Researcher: The target is a GIY-YIG nuclease family protein from Pseudomonadota.

Target sequence: MSQWVRRSHFQKRTRHLYALVFDQERAVYIGQTVNPKQRASQHRASAGGWLRPHRMVLLEAIVGTYVQAEEREYVWRWVAHIKGWRVYVQPPNVMVDLGRRMGLLRRLEAWRTRWIVGWPVSRA

Starting minibinder: MADNREYSSEEEALDAILAHYRSDPGMMRVLRKYAGSGSARELLRDIFLYWVKNYGLDPSDYDAFMASFTPSDLEQLQKLARKAAQ

In silico complex, binder last:
Amino acid sequence: MSQWVRRSHFQKRTRHLYALVFDQERAVYIGQTVNPKQRASQHRASAGGWLRPHRMVLLEAIVGTYVQAEEREYVWRWVAHIKGWRVYVQPPNVMVDLGRRMGLLRRLEAWRTRWIVGWPVSRA
Amino acid sequence: MADNREYSSEEEALDAILAHYRSDPGMMRVLRKYAGSGSARELLRDIFLYWVKNYGLDPSDYDAFMASFTPSDLEQLQKLARKAAQ
């Protein structure tokens, strides 16, 4: 990793929480980025990307550090689960372990987030 | 698998949760009212009712909300409430 990327992680920046939606699989991948357009392109790349059709849906924008956005990723994974979606964490289809990764705060915040922000991903 | 760092200390986790809610006086009042002597399920119900009133949580979600927490979560919630009362 470059020095520039590490400095970026500690800065408070506008960071976007998003879902990659795999409609045929009723599945999502939850991520965060300072640049959704660039990140969407990376997800489509043959190296390190997903090799299946998907679309990006923005969930939330926060002003915060990388770690603050990462915490919101965990919250949004649970929100997706509550809404009946399968949740991937890594290509090609590695599923999240919700029982292991979901502490009390994340579960409480997922319920609050579901209502305050809402889940904008509709079923096709 | 990343993330055992979140669990470096239970006290640190509880402090982080309280710090998160300290700017919400209503939530803090709900936690403090429990005082660690009542049922953790009653505290969880009171959190739900507070959120229904103040954040628009759907009342029909009550059973699903209550079912989503484990006995271990209820133990942690009791500890959180005792810490909030200090």

All structures and binding effects here are computed, not measured.

Can you help me understand how glutamine in place of the binder's Asp73 affects recognition of the target?

Modeller: Predicted recognition improves. Asp73 forms a salt bridge with the target's Arg107. Glutamine gives that up but packs against the target's Leu104 and Arg107 and hydrogen-bonds to its Met102 backbone, probably because the longer side chain reaches further and its amide can donate a hydrogen bond. This variant becomes the current lead.

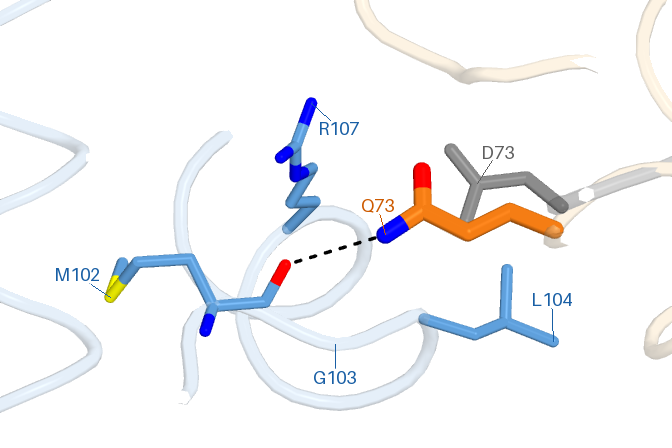
Gln73 replacing Asp73 near the target's Met102, Leu104 and Arg107, with the old side chain gray, the new one orange and target residues blue. Only one of the repeated predictions is pictured each time, with dashes for its possible hydrogen bonds; the text counts only contacts that most of the models share.

Researcher: Does tyrosine in place of the binder's Asp61 weaken or strengthen the association?

Modeller: It greatly weakens the predicted association. From helix 4, Asp61 pairs with the target's Arg114, hydrogen-bonds to its Trp115 and rests against its Trp111. With tyrosine no reliable complex emerges, plausibly because a bulky, neutral ring cannot replace that charge pairing. Asp61 stays.

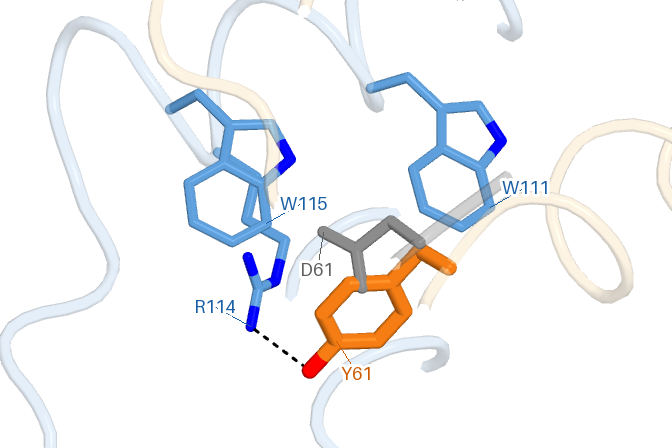
Tyr61 replacing Asp61 near the target's Trp111, Arg114 and Trp115.

Researcher: Say what arginine in place of the binder's Asp61, with tyrosine in place of Phe69, does to the interaction.

Modeller: The modelled interaction loosens sharply, leaving no dependable arrangement. Arginine would bring positive charge toward the target's Arg114, while tyrosine adds a hydroxyl where Phe69 nestles against the target's Leu104, Arg107 and Leu108. Either could be responsible, and neither is kept.

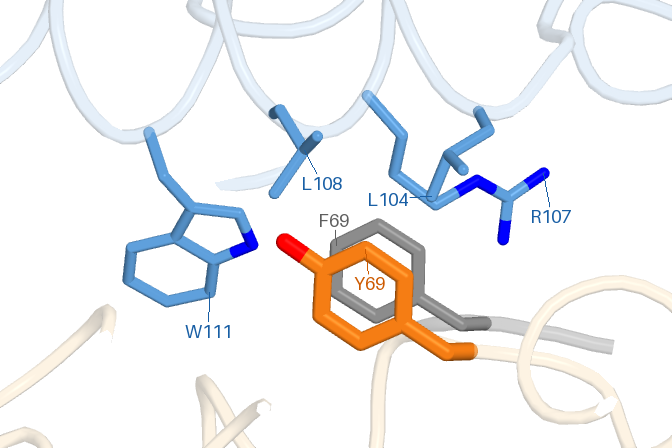
Tyr69 replacing Phe69 near the target's Leu104, Arg107, Leu108 and Trp111.

Researcher: How does arginine in place of the binder's Tyr21 affect recognition?

Modeller: Recognition is predicted to suffer. Tyr21, in helix 1, lies against the target's Leu105 and Glu109 and hydrogen-bonds to the latter. Arginine, despite its complementary charge, only grazes Glu109, and the binder's neighbouring His20 loses its packing too. The ring's fit seems to matter more than charge, so Tyr21 remains.

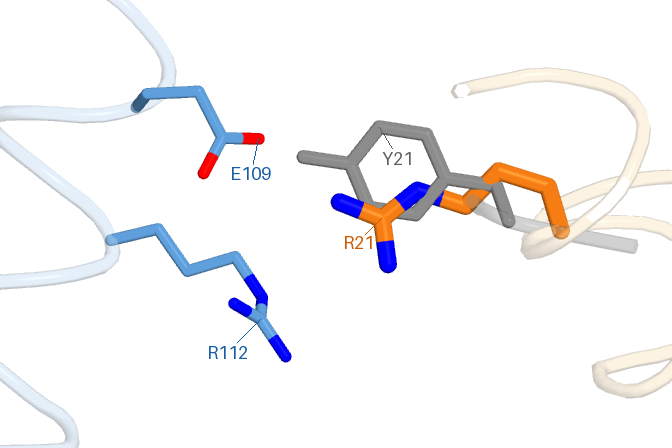
Arg21 replacing Tyr21 near the target's Glu109 and Arg112, with the old binder overlaid on the new pose.

Researcher: Does lysine in place of the binder's Thr70 strengthen or weaken the association?

Modeller: It does neither in the predictions. This loop threonine only brushes the target's Arg107. Lysine puts a like charge nearby at no evident cost, perhaps because it can move freely at the interface's edge. The current lead is unchanged.

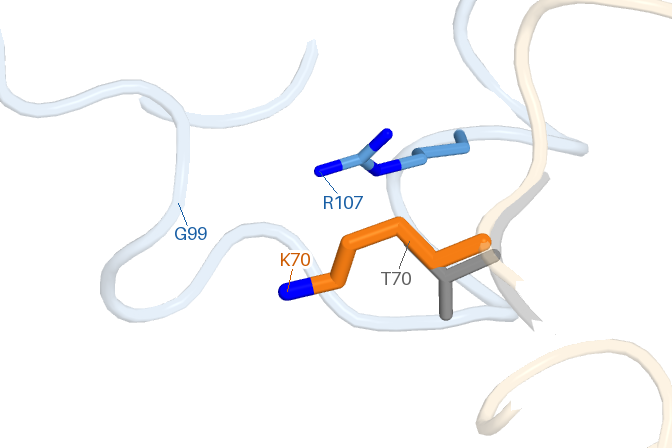
Lys70 replacing Thr70 near the target's Gly99 and Arg107.

Researcher: What do leucine in place of the binder's Ile17 and glycine in place of Gln73 do to the interaction?

Modeller: They are expected to loosen it severely, and the binder finds no convincing placement. Ile17 sits against the target's Leu104 and Leu105, where leucine's different branching may fit poorly. Glycine removes the side chain that reaches the target's Met102 and may destabilise helix 5. Their effects cannot be separated, and both are dropped.

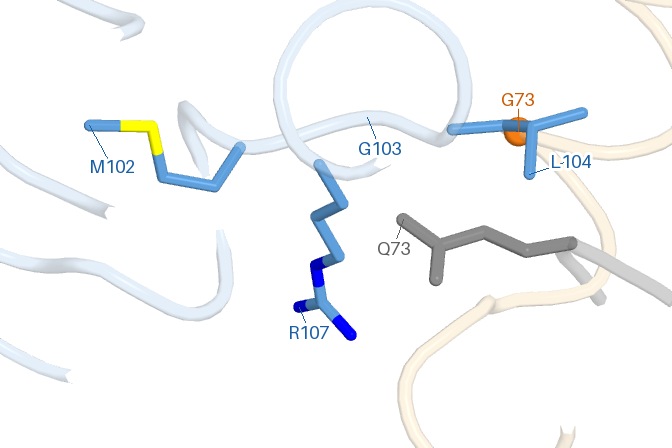
Gly73 replacing Gln73 near the target's Met102, Leu104 and Arg107.

Researcher: Help me understand the effect on recognition of histidine in place of the binder's Phe69.

Modeller: Computed recognition suffers. Histidine still touches the target's Arg107 but loses its Leu104 and Leu108. A smaller, more polar ring is probably a poorer partner for those leucines, so Phe69 stays.

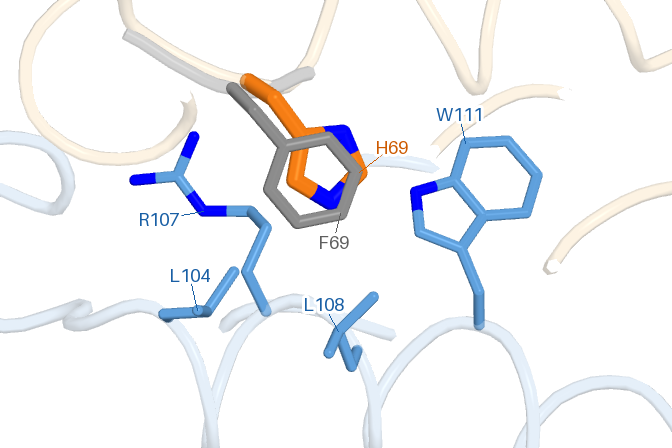
His69 replacing Phe69 near the target's Leu104, Arg107, Leu108 and Trp111.

Researcher: Is the association weaker or stronger with methionine in place of the binder's His20?

Modeller: Far weaker, by prediction, with no trustworthy complex. His20 packs against the target's Leu105 and Glu109 and hydrogen-bonds to that glutamate. Methionine offers a nonpolar surface but cannot donate that bond, which may explain the loss. His20 is retained.

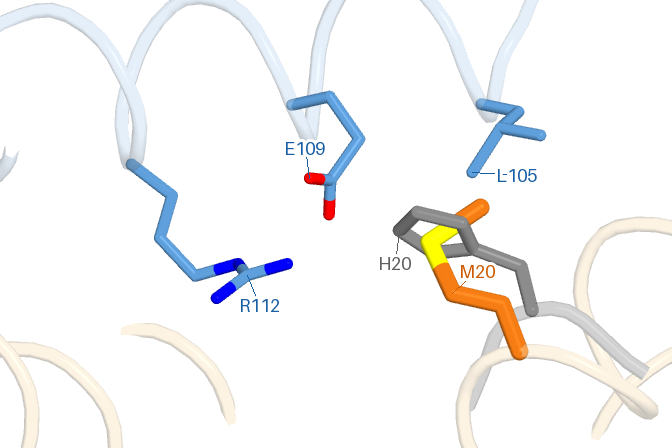
Met20 replacing His20 near the target's Leu105, Glu109 and Arg112, with the variant overlaid on the earlier design's pose.

Researcher: Say what tyrosine in place of the binder's Phe65 and asparagine in place of Leu77 do to the interaction.

Modeller: They loosen the modelled interaction. Position 65 still meets the target's Trp111 and position 77 its Leu104, so the contacts don't explain it. Added polarity against nonpolar surfaces is one possibility. Neither substitution goes forward.

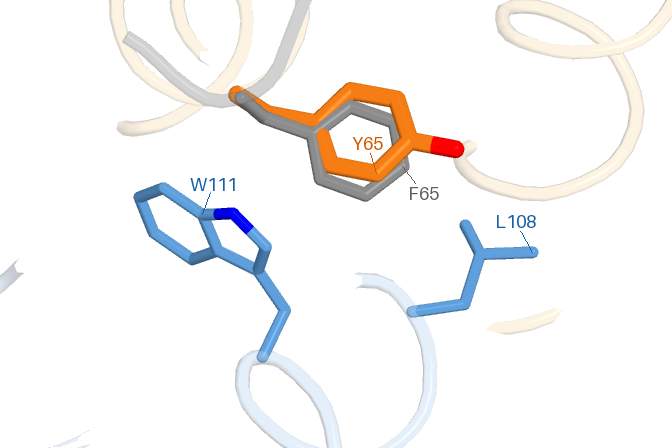
Tyr65 replacing Phe65 near the target's Leu108 and Trp111.

Researcher: How is recognition affected by isoleucine in place of the binder's Tyr21, with lysine in place of Trp51?

Modeller: Predicted recognition suffers badly, and no clear binding mode remains. Isoleucine cannot hydrogen-bond to the target's Glu109. Lysine replaces a broad ring in helix 3, lying against the target's Leu108 and Arg112, with a charge that could repel that arginine. Both may contribute, and both are discarded.

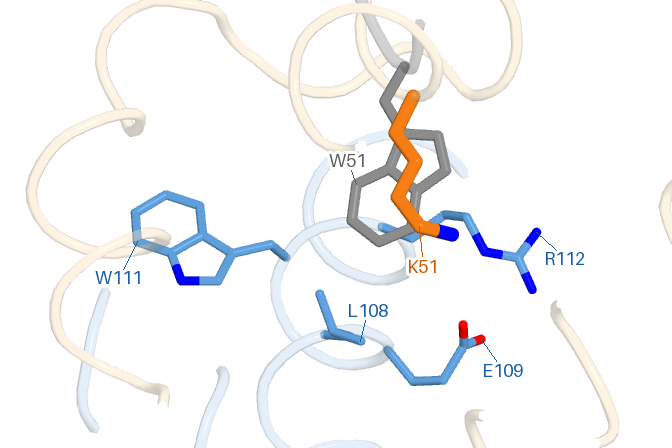
Lys51 replacing Trp51 near the target's Leu108, Glu109, Trp111 and Arg112, with the variant overlaid on the earlier design's pose.

Researcher: Do tryptophan in place of the binder's Leu44 and glutamate in place of Gln73 weaken or strengthen the association?

Modeller: They weaken it greatly in the predictions, which give no credible complex. Leu44 hardly reaches the target's Leu108, and tryptophan might crowd the binder's own helices. Glutamate cannot donate a hydrogen bond to the target's Met102 backbone, though the starting aspartate shows that an acid can be accommodated here. The current lead stands.

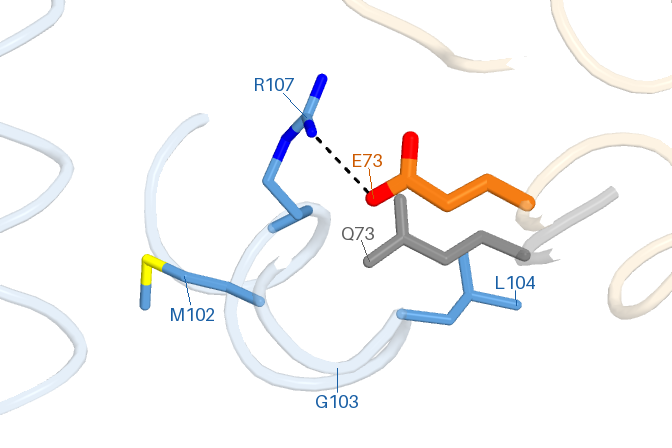
Glu73 replacing Gln73 near the target's Met102, Leu104 and Arg107.

Researcher: What happens to the interaction with threonine in place of the binder's Leu57 and phenylalanine in place of Asp61?

Modeller: It is computed to loosen drastically, with the binder's position left uncertain. Threonine shrinks a loop side chain that leans on the target's Trp115, and phenylalanine removes the acid facing its Arg114. That echoes tyrosine at 61, although threonine may share the blame. Neither is adopted.

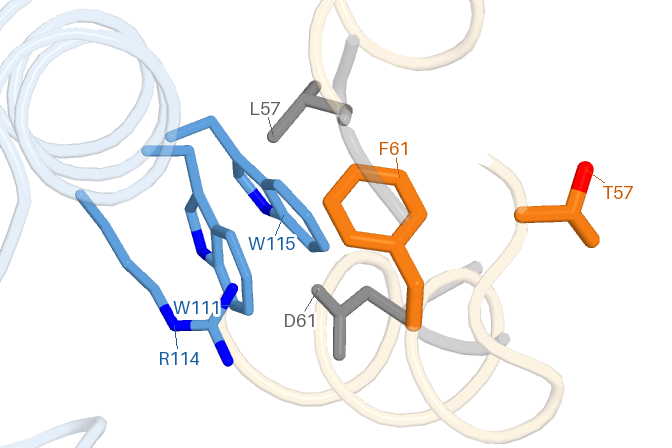
Phe61 and Thr57 replacing Asp61 and Leu57 near the target's Trp111, Arg114 and Trp115.

Researcher: Can you explain how isoleucine in place of the binder's Tyr21 and tryptophan in place of Phe69 affect recognition?

Modeller: Modelled recognition suffers heavily, without a reliable docked structure. Isoleucine again removes the hydrogen bond to the target's Glu109, and tryptophan may be too large beside its Leu104 and Leu108. Neither is assessed alone, and the original residues stay.

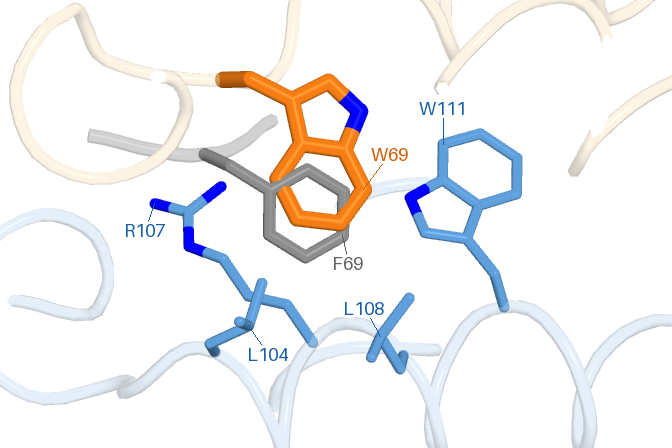
Trp69 replacing Phe69 near the target's Leu104, Arg107, Leu108 and Trp111.

Researcher: Does the variant with histidine in place of the binder's Phe48 and methionine in place of Ala64 associate more weakly or more strongly?

Modeller: More strongly, according to the predictions. Phe48 has no lasting target contact, whereas histidine meets the target's Trp115. Methionine keeps alanine's contact with the target's Trp111 and extends to its Ile82. The binder's Trp51 and Phe65 also gain Trp115, while its Asp58 leaves that ring and its Gln73 slips off the target's Leu104. Fuller nonpolar packing probably helps, but the credit belongs to the pair. This is now the current lead.

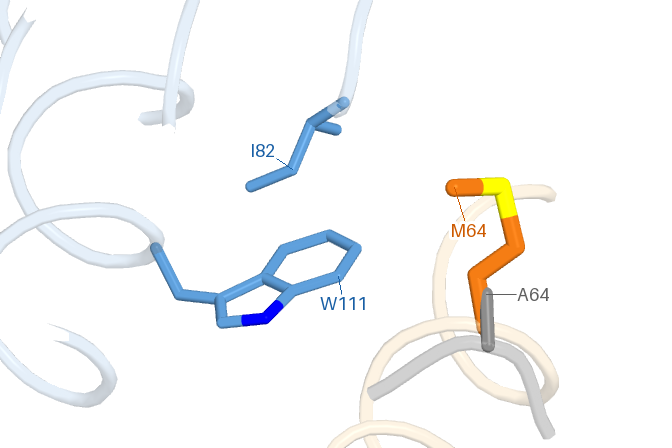
Met64 replacing Ala64 near the target's Ile82 and Trp111.

Researcher: Say what glutamate in place of the binder's Asp61 and glutamate in place of Lys79 do to the interaction.

Modeller: They tighten the predicted interaction. Glu61 gives up aspartate's packing on the target's tryptophans, but keeps the Trp115 hydrogen bond and Arg114 salt bridge and now pairs with the target's Lys83 too. Position 79 makes no persistent contact before or after. The longer acid's reach is a likely explanation, though extra negative charge could also suit this basic target. Both join the current lead.

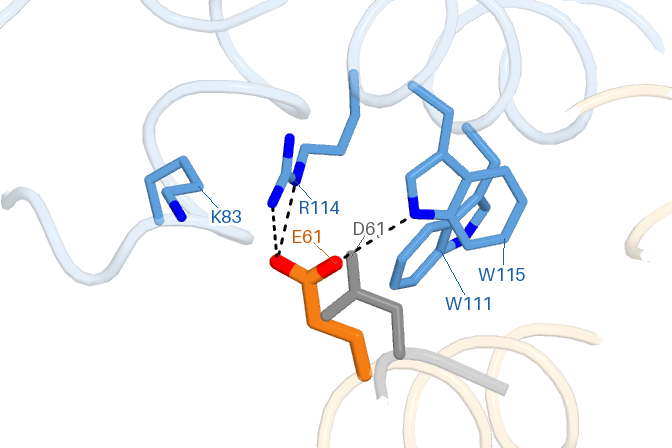
Glu61 replacing Asp61 near the target's Lys83, Trp111, Arg114 and Trp115.

Researcher: What is the effect on recognition of glutamate in place of the binder's Asp46, with tyrosine in place of Trp51?

Modeller: Recognition is expected to suffer greatly. Neither acid at 46 engages the target consistently. Tyrosine keeps the target's Arg112 and Trp115 but loses its Leu108 and Trp111, and the binder's Val52 also leaves Trp115. The smaller ring is the likelier cause, though it is not isolated. Both are set aside.

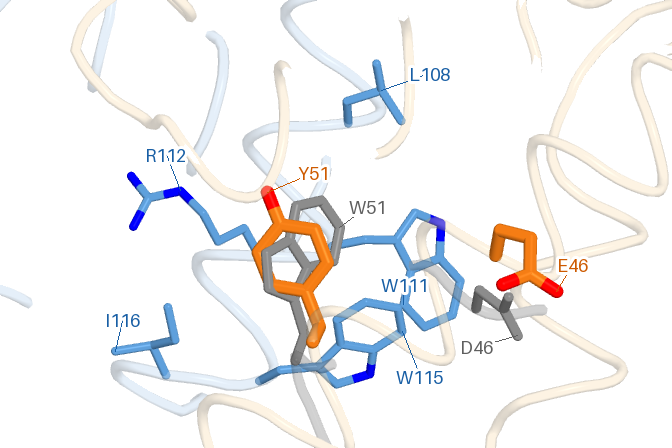
Tyr51 and Glu46 replacing Trp51 and Asp46, with the target's Leu108, Trp111, Arg112, Trp115 and Ile116.

Researcher: Do alanine in place of the binder's His20 and glycine in place of Glu61 strengthen or weaken the association?

Modeller: They weaken the computed association. Alanine keeps the target's Leu105 but loses its Glu109, and glycine gives up the salt bridges to its Lys83 and Arg114. The binder's Ser60 gains backbone hydrogen bonds to the target's Arg114 and Trp115, apparently too little to compensate. Neither substitution is kept.

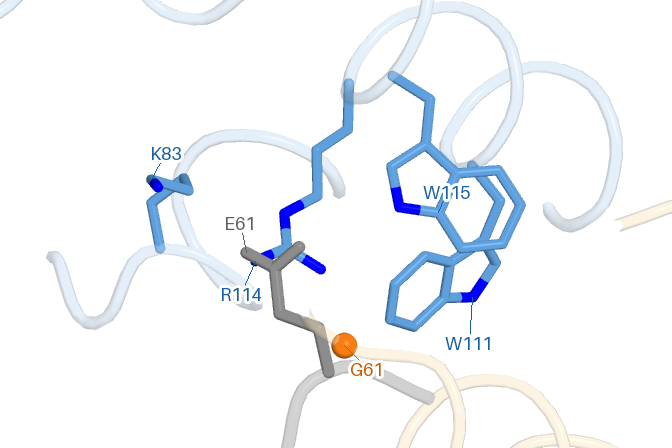
Gly61 replacing Glu61 near the target's Lys83, Trp111, Arg114 and Trp115.

Researcher: Which design is best overall?

Modeller: The current lead, carrying His48, Glu61, Met64, Gln73 and Glu79. It is predicted to bind far better than the starting design, with a confidently modelled interface.

Final sequence: MADNREYSSEEEALDAILAHYRSDPGMMRVLRKYAGSGSARELLRDIHLYWVKNYGLDPSEYDMFMASFTPSQLEQLQELARKAAQ

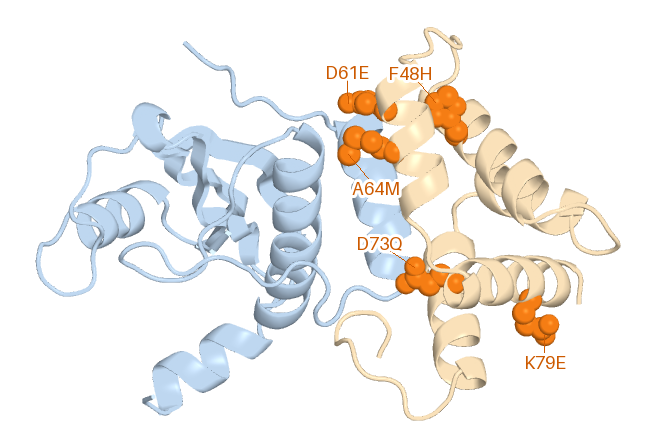
The final complex, with the target pale blue, the binder pale orange and side chains that differ from the start as orange spheres.

Researcher: What does this target want from a binder?

Modeller: The predictions favor nonpolar cover along the target's helix from Leu104 to Trp115. On the binder, that means Ile17, Phe69 and Leu77 against the target's leucines, a broad Trp51 spanning its Leu108 to Trp115, and His48, Met64 and Phe65 around its tryptophans, with methionine reaching its Ile82.

They also favor well-placed polar partners on the binder: hydrogen-bonding rings at 20 and 21 for the target's Glu109, glutamine at 73 for its Met102 backbone, and an acid at 61, apparently best as glutamate, for its Lys83 and Arg114.

They argue against losing that acid, putting methionine at 20, arginine at 21 or histidine at 69. Shrinking Trp51 and making positions 65 and 77 more polar also look unfavorable, though that evidence comes only from paired substitutions.